# Mutating a minibinder against an alpha/beta fold hydrolase

The target is an alpha/beta fold family hydrolase from Actinomycetes.

Target sequence: MTERLVTTPDGTRLWTQALGPADGVPLLLIMGANTSAMGWPQEFLDLLTARGLRVVRYDHRDTGRSTHYGITHYGVRDLAEDAVAVLDGHGIGTAHVAGMSLGGVLGQLLALDYRDRLRSLTLMQTAALDVDFAGAMRRALEGTPAPGDLPTPTPEIVRATAQRADPAPDRETALRRRVEQWRLLAGTALPFHAEEFRRWENTAIDHAGTHQQPAAHAAATPVPTSRGRELAGVSTPTLVVQGPEDPVNPPPHGRHLASLIPGARCLEIPGLGHALPSALHPALVTALTDHIGAHP

Starting binder: RKLSEEEEKLFELFEKLFNAFFFFSGSSFSFSADDDDDSSSFFSFFLSPEDRKALLEFVDKYVDAMEEEEEERREREER

This is the structural model for those sequences.
Amino acid sequence: MTERLVTTPDGTRLWTQALGPADGVPLLLIMGANTSAMGWPQEFLDLLTARGLRVVRYDHRDTGRSTHYGITHYGVRDLAEDAVAVLDGHGIGTAHVAGMSLGGVLGQLLALDYRDRLRSLTLMQTAALDVDFAGAMRRALEGTPAPGDLPTPTPEIVRATAQRADPAPDRETALRRRVEQWRLLAGTALPFHAEEFRRWENTAIDHAGTHQQPAAHAAATPVPTSRGRELAGVSTPTLVVQGPEDPVNPPPHGRHLASLIPGARCLEIPGLGHALPSALHPALVTALTDHIGAHP
Amino acid sequence: RKLSEEEEKLFELFEKLFNAFFFFSGSSFSFSADDDDDSSSFFSFFLSPEDRKALLEFVDKYVDAMEEEEEERREREER
Repeated sequence: MTERLVTTPDGTRLWTQALGPADGVPLLLIMGANTSAMGWPQEFLDLLTARGLRVVRYDHRDTGRSTHYGITHYGVRDLAEDAVAVLDGHGIGTAHVAGMSLGGVLGQLLALDYRDRLRSLTLMQTAALDVDFAGAMRRALEGTPAPGDLPTPTPEIVRATAQRADPAPDRETALRRRVEQWRLLAGTALPFHAEEFRRWENTAIDHAGTHQQPAAHAAATPVPTSRGRELAGVSTPTLVVQGPEDPVNPPPHGRHLASLIPGARCLEIPGLGHALPSALHPALVTALTDHIGAHP
Repeated sequence: RKLSEEEEKLFELFEKLFNAFFFFSGSSFSFSADDDDDSSSFFSFFLSPEDRKALLEFVDKYVDAMEEEEEERREREER
């Protein structure tokens, strides 16, 4: 049985799935904000399990088949603790962890607060805990940018986001909007293959039973940027994967994050944006499995 | 120049809208359930046409500021 509901200490029920050999090297995959486990393409998972990994993925609370709270008083810390509950629910004492976007923020928190659970950490298409995006955006508006402000999301992403405030009235509209969002997120360095993203989004909608876009993570209480100073104490072997074409966390976000964690290195994958196109699955899987293999 | 009270409200709305699709690490925003009646206030992105127009005009100002800052940063780095 590959699927399991895991109940957290606070009573949240998380849909989880373990793939690959039961005695394989454990890898926990943590997806980005408001995205269920179906954000990890099956093709990507198949490459990982073919390498002998026991891959665990899960639906964040308020996504997919996990508990849906809507607006409640939980925070990013609770989302990080959910990841630990998933490991506990699968009987995994220590695992390799890879997190994308918000999942990378959660991975940093795991390295700070749950170091005994991590064999290694891969932080993909994400930003360091010390980055204050809202502050940088406000300073830009006020004409007072600070030295050291890292880039915020590109103008095209900002405009597209502002224009998509309304919910989709039906499934077909939702699919078109989601695929268009992936096109913008993927960047322009590689041809965009809309049909694979449409297929992945169809799977996500079927899994969730609704075409409504999850949004509750927008209300999660953030962690203080002062936690970024604690990254200097991380002992977990860490790889940072930068998408050179990432319009949400553009360079030099990856190099900055790697500079905060002792021994971490930053790998840029040519053509990579803020998405997981099938053309880049082999490079992503190789980067991840080489890092895992070096730190059994 | 510091943001006016109206601009502060628009910035907060913009931040909430943006966080519905992307999560800002380190953001210090107030998401109060008592602003709206049912804990679904982050879905208040369903704005009146008037509020949507104001928000989009504010976003254009922000985008212009981003592009101006990026040009200044590039020029400093070339020195």

All structures and binding changes described here were computed, not measured.

## 1. Leu3Ile, Ala20Ile, Lys61Arg, Glu67Ala

Binder loop residue Leu3 rested on target Leu141 and Glu142, and Ala20, in helix 1, made a backbone hydrogen bond with target Asn34. Lys61 and Glu67, in helix 3, only grazed the target.

In silico, these mutations lowered affinity, so the starting design remained the running best. No reliable pose emerged to explain the loss, though a branched isoleucine may have crowded position 20.

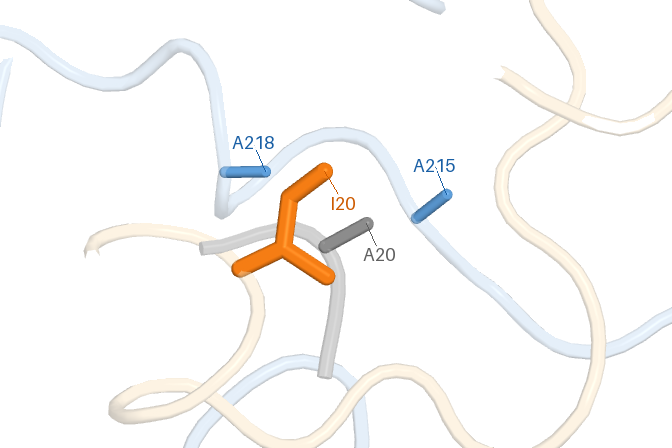
Binder Ala20Ile near target Ala215 and Ala218, with the old side chain gray, the new one orange and target residues blue. In every panel, a dashed line is a polar contact in that particular model; the discussion ignores those that don't recur across predictions.

## 2. Phe23Gly, Ser39Gln, Phe46Asn, Arg52Lys

Loop residue Phe23 lay against target Val76, Leu102 and Pro222, while Arg52, in helix 3, formed a salt bridge with target Asp166. Ser39 and Phe46 were peripheral.

The predicted effect on binding was roughly neutral, and the running best stood. Lys52 kept the salt bridge and added a hydrogen bond to the backbone of target Gln163. Gly23 gave up most of its packing, suggesting that the ring was dispensable or its loss was offset.

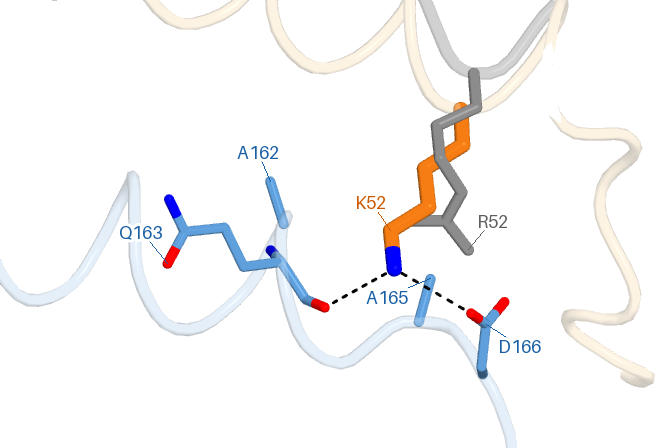
Binder Arg52Lys beside target Gln163 and Asp166.

## 3. Phe21Asp, Val63Ile, Glu69Ser

Phe21, in helix 1, leaned on target Thr161 and Arg164. In helix 3, Val63 touched target Pro155, Val158 and Arg159, and Glu69 skimmed the surface.

The mutations strengthened modelled binding and were carried forward. Asp21 formed a salt bridge with Arg164, while Ile63 stayed on Pro155 and Val158. Pairing the arginine with an opposite charge plausibly helped, although no mutation was tested alone.

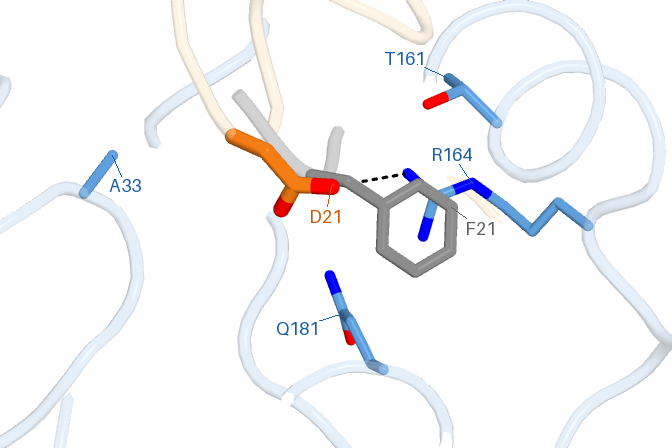
Binder Phe21Asp near target Thr161, Arg164 and Gln181.

## 4. Phe23Met, Ser25Gln, Phe45Gly, Met66Trp

In the running best, loop residues Phe23 and Phe45 had no stable target contact. Ser25 hydrogen-bonded to the backbone of target Val131, and Met66, in helix 3, brushed target Thr152.

Binding rose, per the model, and this mutant became the running best. The pose shifted: Met23 met target His217, and Gln25 bonded backbone to backbone with target Phe133. Trp66 lay on target Thr154 and Pro155 and hydrogen-bonded to the backbone of Thr152 and Pro153. Its indole, offering both a flat face and a donor, may have suited that loop.

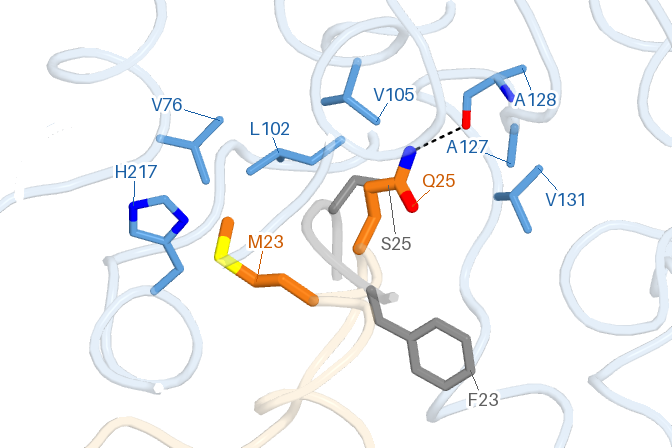
Binder Phe23Met and Ser25Gln near target Leu102, Val131 and His217.

## 5. Asp21Gln, Phe43Val, Phe46Gln

Asp21 paired with target Arg164 and hydrogen-bonded to target Gln181. Phe43, in helix 2, covered target Ile71 and Ala215, and loop residue Phe46 covered target Asp166 and Pro167.

Mutant and running best were predicted to bind about equally, so nothing was adopted. All three new residues made only glancing contact. The contacts did not explain why this cost so little, but the salt bridge appeared not to be essential.

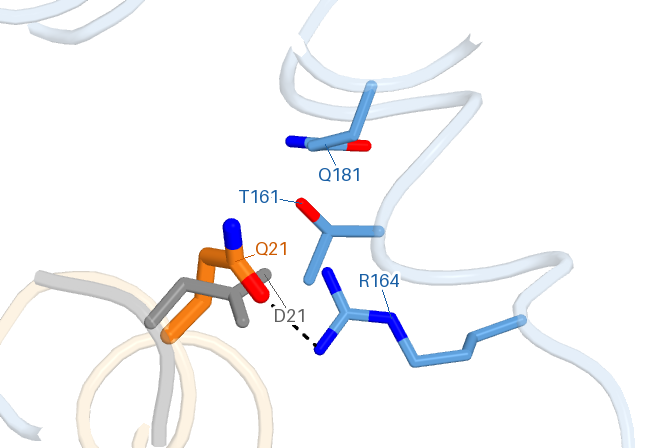
Binder Asp21Gln near target Arg164 and Gln181.

## 6. Phe18Leu, Phe43Val

Phe18, in helix 1, sat against target Pro153, Ile157 and Thr161, and Phe43 still covered Ile71 and Ala215.

This pair helped computed binding and was carried forward. Leu18 settled against target Met137 and Thr161, while Val43 made no lasting contact. The smaller leucine may have seated helix 1 better. Phe43Val had also appeared in the neutral mutant 5, which pointed toward Leu18 without isolating it.

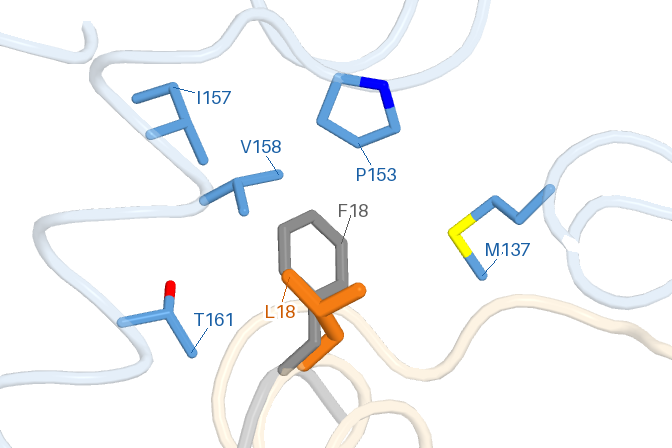
Binder Phe18Leu among target Met137, Pro153, Ile157 and Thr161.

## 7. Leu3Phe, Glu15Ser, Phe24Trp

Leu3 touched target Glu142 and made a backbone hydrogen bond with it. Glu15, in helix 1, grazed target Ala134, and loop residue Phe24 nestled among target Phe133, Pro153 and Val248.

In silico, affinity fell, and the running best was kept. Phe3 spread over target Arg138, Leu141 and Glu142, but Trp24 left its site for target Leu102. The indole may have been too large for the space phenylalanine had filled.

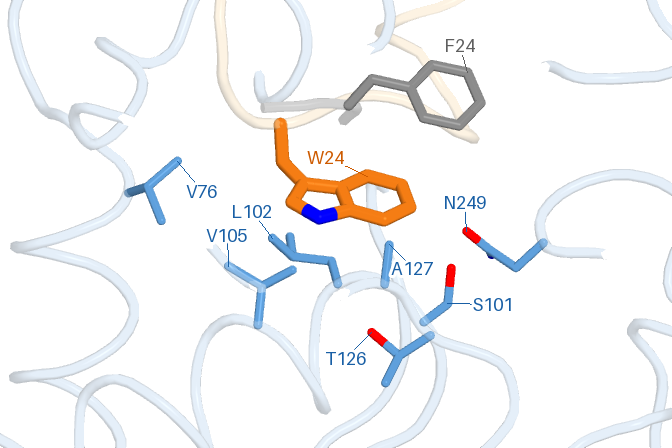
Binder Phe24Trp near target Val76, Leu102 and Val105.

## 8. Ala20Leu, Phe22Tyr, Phe24Leu, Tyr62Met

Ala20 bonded to target Asn34, and neighboring Phe22 contacted target Ile157, Leu185 and Val248. Phe24 occupied its site by Phe133. Tyr62, in helix 3, spanned target Met137, Leu141 and Val158 and hydrogen-bonded to Thr152.

The predicted effect was a reduction in binding, so none was retained. Leu20 added contact with target Arg164 and Ala215, and Tyr22 gained a hydrogen bond to target Gln181. However, Leu24 lost Val248, and Met62 kept only Leu141. Losing the aromatic packing and the Tyr62 hydroxyl probably outweighed the additions.

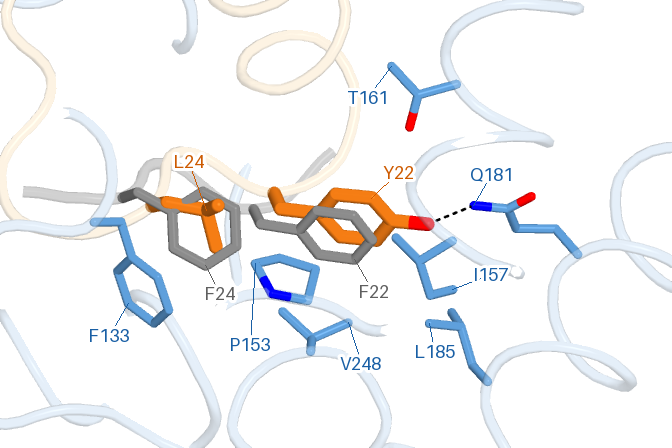
Binder Phe22Tyr and Phe24Leu near target Phe133, Gln181 and Val248.

## 9. Leu3Met, Phe11Tyr, Glu15Arg, Phe58Leu

Phe11, in helix 1, lay across target Ala134, Met137, Arg138 and Leu141, and Phe58, in helix 3, also touched Leu141. Leu3 met Glu142, and Glu15 skimmed Ala134.

These mutations greatly weakened modelled binding and were discarded. With no dependable pose, the cause was uncertain. A buried hydroxyl at position 11, or repulsion between binder Arg15 and target Arg138, could have contributed.

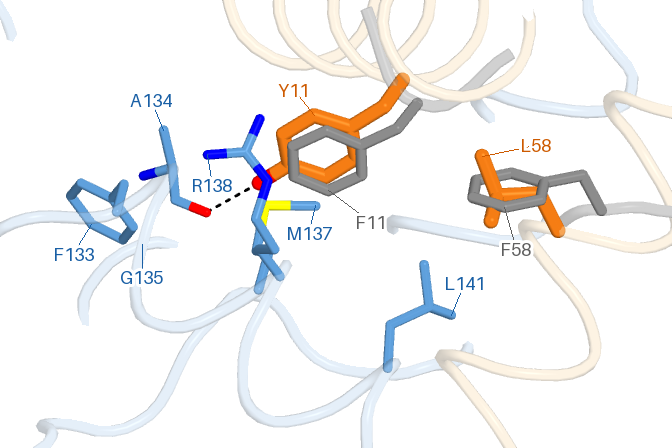
Binder Phe11Tyr and Phe58Leu near target Met137, Arg138 and Leu141.

## 10. Phe14Arg, Lys16Glu

In helix 1, Phe14 pressed on target Met137 and Val158, while Lys16 only brushed target Ala218.

Binding dropped sharply, per the model, and the running best stood. The mutant could not be placed with confidence. Arg14 was the likelier cause, since burying a charge against nonpolar side chains is costly.

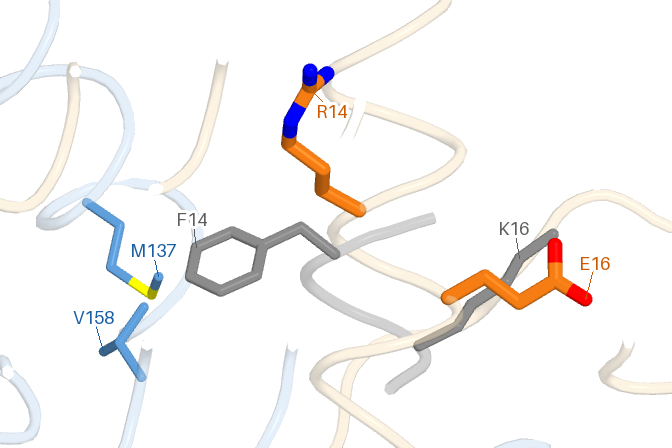
Binder Phe14Arg and Lys16Glu, with target Met137 and Val158.

## 11. Arg52Lys, Trp66Arg

Arg52 paired with target Asp166, and Trp66 packed and hydrogen-bonded along the target stretch from Thr152 to Pro155.

Mutant and running best were expected to bind about the same, so the running best stayed. Lys52 behaved as in mutant 2. Arg66 lost the packing but hydrogen-bonded to Thr152 and the Pro153 backbone, and binder Asp60 gained a salt bridge with target Arg159. A donor at position 66 may have mattered more than a ring.

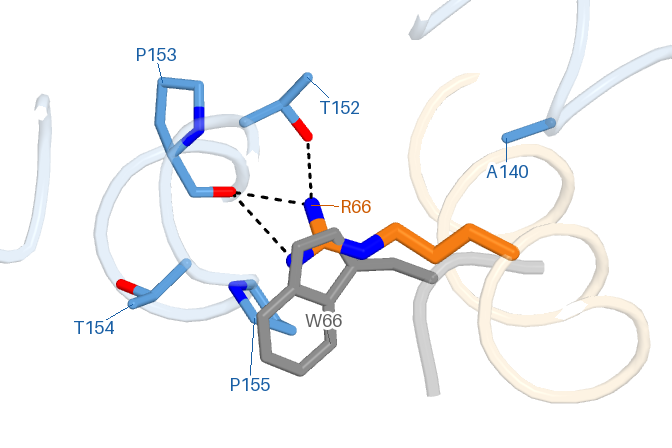
Binder Trp66Arg beside target Thr152, Pro153, Thr154 and Pro155.

## 12. Leu3His, Phe11Asp, Leu17Ser, Gly45Met

Leu3 met target Glu142, and Phe11 covered the patch around target Met137 and Leu141. Leu17, in helix 1, and loop residue Gly45 grazed target Ala165.

The set severely hurt computed binding and was dropped. No credible pose was found. Asp11 probably stripped away nonpolar packing and buried a charge, although the other mutations could have shared the blame.

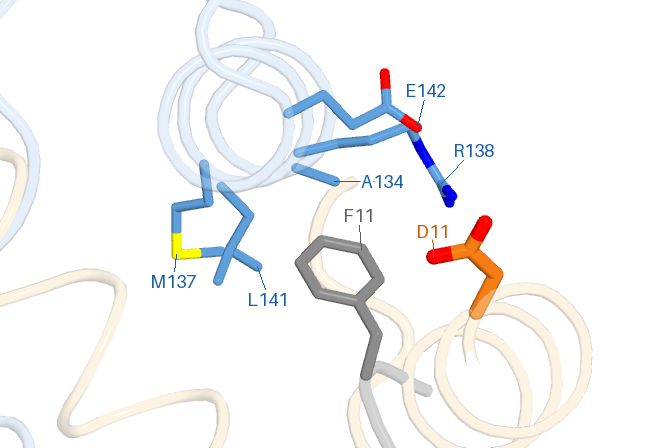
Binder Phe11Asp, laid onto the earlier design's pose, near target Met137, Arg138 and Leu141.

## 13. Glu15Leu, Met23Gly, Glu72Lys

Glu15 skimmed target Ala134, and Met23 contacted target Ala33, Leu102, His217, Ala218 and Ala220. Glu72, in helix 3, had no stable contact.

In silico, affinity increased, making this the running best. Leu15 extended the nonpolar face over target Ala134 and Met137. Gly23 made little contact, but binder Gln25 now reached target Val76, Pro222 and Val223. Glycine may have let the loop resettle, though it had brought no evident gain in mutant 2, before Gln25 was present.

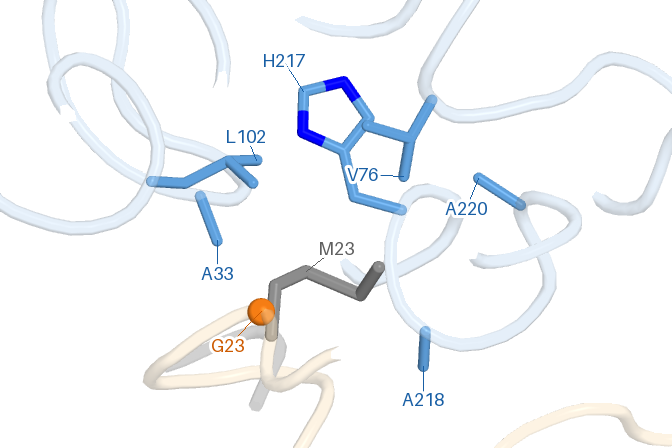
Binder Met23Gly near target Ala33, Leu102 and His217.

## 14. Leu17His, Ser27Glu, Ala33Phe, Leu55Tyr

Leu17 grazed target Thr161. In the loop after helix 1, Ser27 had no lasting contact and Ala33 brushed target His73. Leu55, in helix 3, rested on target Ala162.

The predicted effect was an improvement, and the mutations were kept. Phe33 spread across target Ile71, Thr72, His73 and Ala219, and this added surface was the likeliest contributor. Tyr55 stayed on Ala162, His17 remained peripheral, and Glu27 made no steady contact.

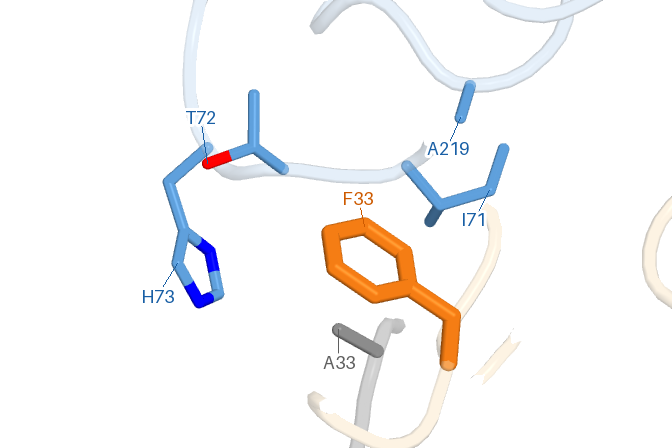
Binder Ala33Phe against target Ile71, Thr72, His73 and Ala219.

## The final design

Mutant 14 was the overall best, with a confidently modelled interface and far stronger predicted binding than the start.

Final binder: RKLSEEEEKLFELFLKHLNADFGFQGESFSFSFDDDDDSSSFVSGFLSPEDRKAYLEFVDKYIDAWEESEEKRREREER

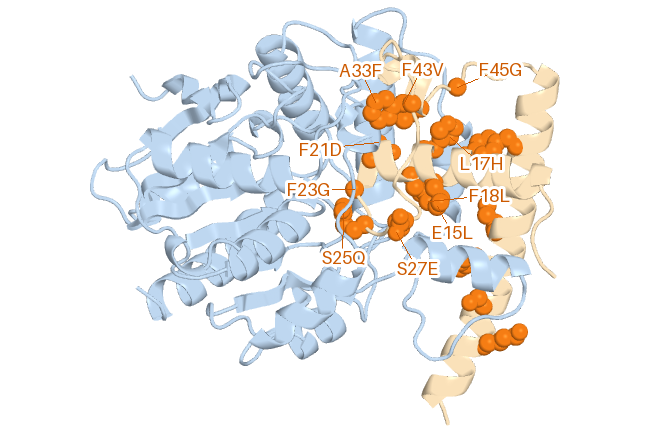
The final complex, with the target pale blue, the binder pale orange and side chains that differ from the start as orange spheres.

## What this target wants

The predictions favored a nonpolar face against target Met137, Leu141 and Val158, built from binder Phe11, Phe14, Leu15, Leu18, Phe58 and Tyr62. They also favored Phe22 and Phe24 beside target Val248, Phe33 near target Ile71, and Gly23 with Gln25 in the loop.

Polar positions were more forgiving. Asp21 complemented target Arg164 but seemed replaceable, and position 66 accepted tryptophan or arginine as a donor to target Thr152 and Pro153.

Because mutations came in groups, the warnings are inferences. The predictions argued most strongly against charge at binder positions 11 and 14, and against even tyrosine at 11. More tentatively, they disfavored replacing Leu3, enlarging Ala20, resizing Phe24 or removing the ring and hydroxyl of Tyr62.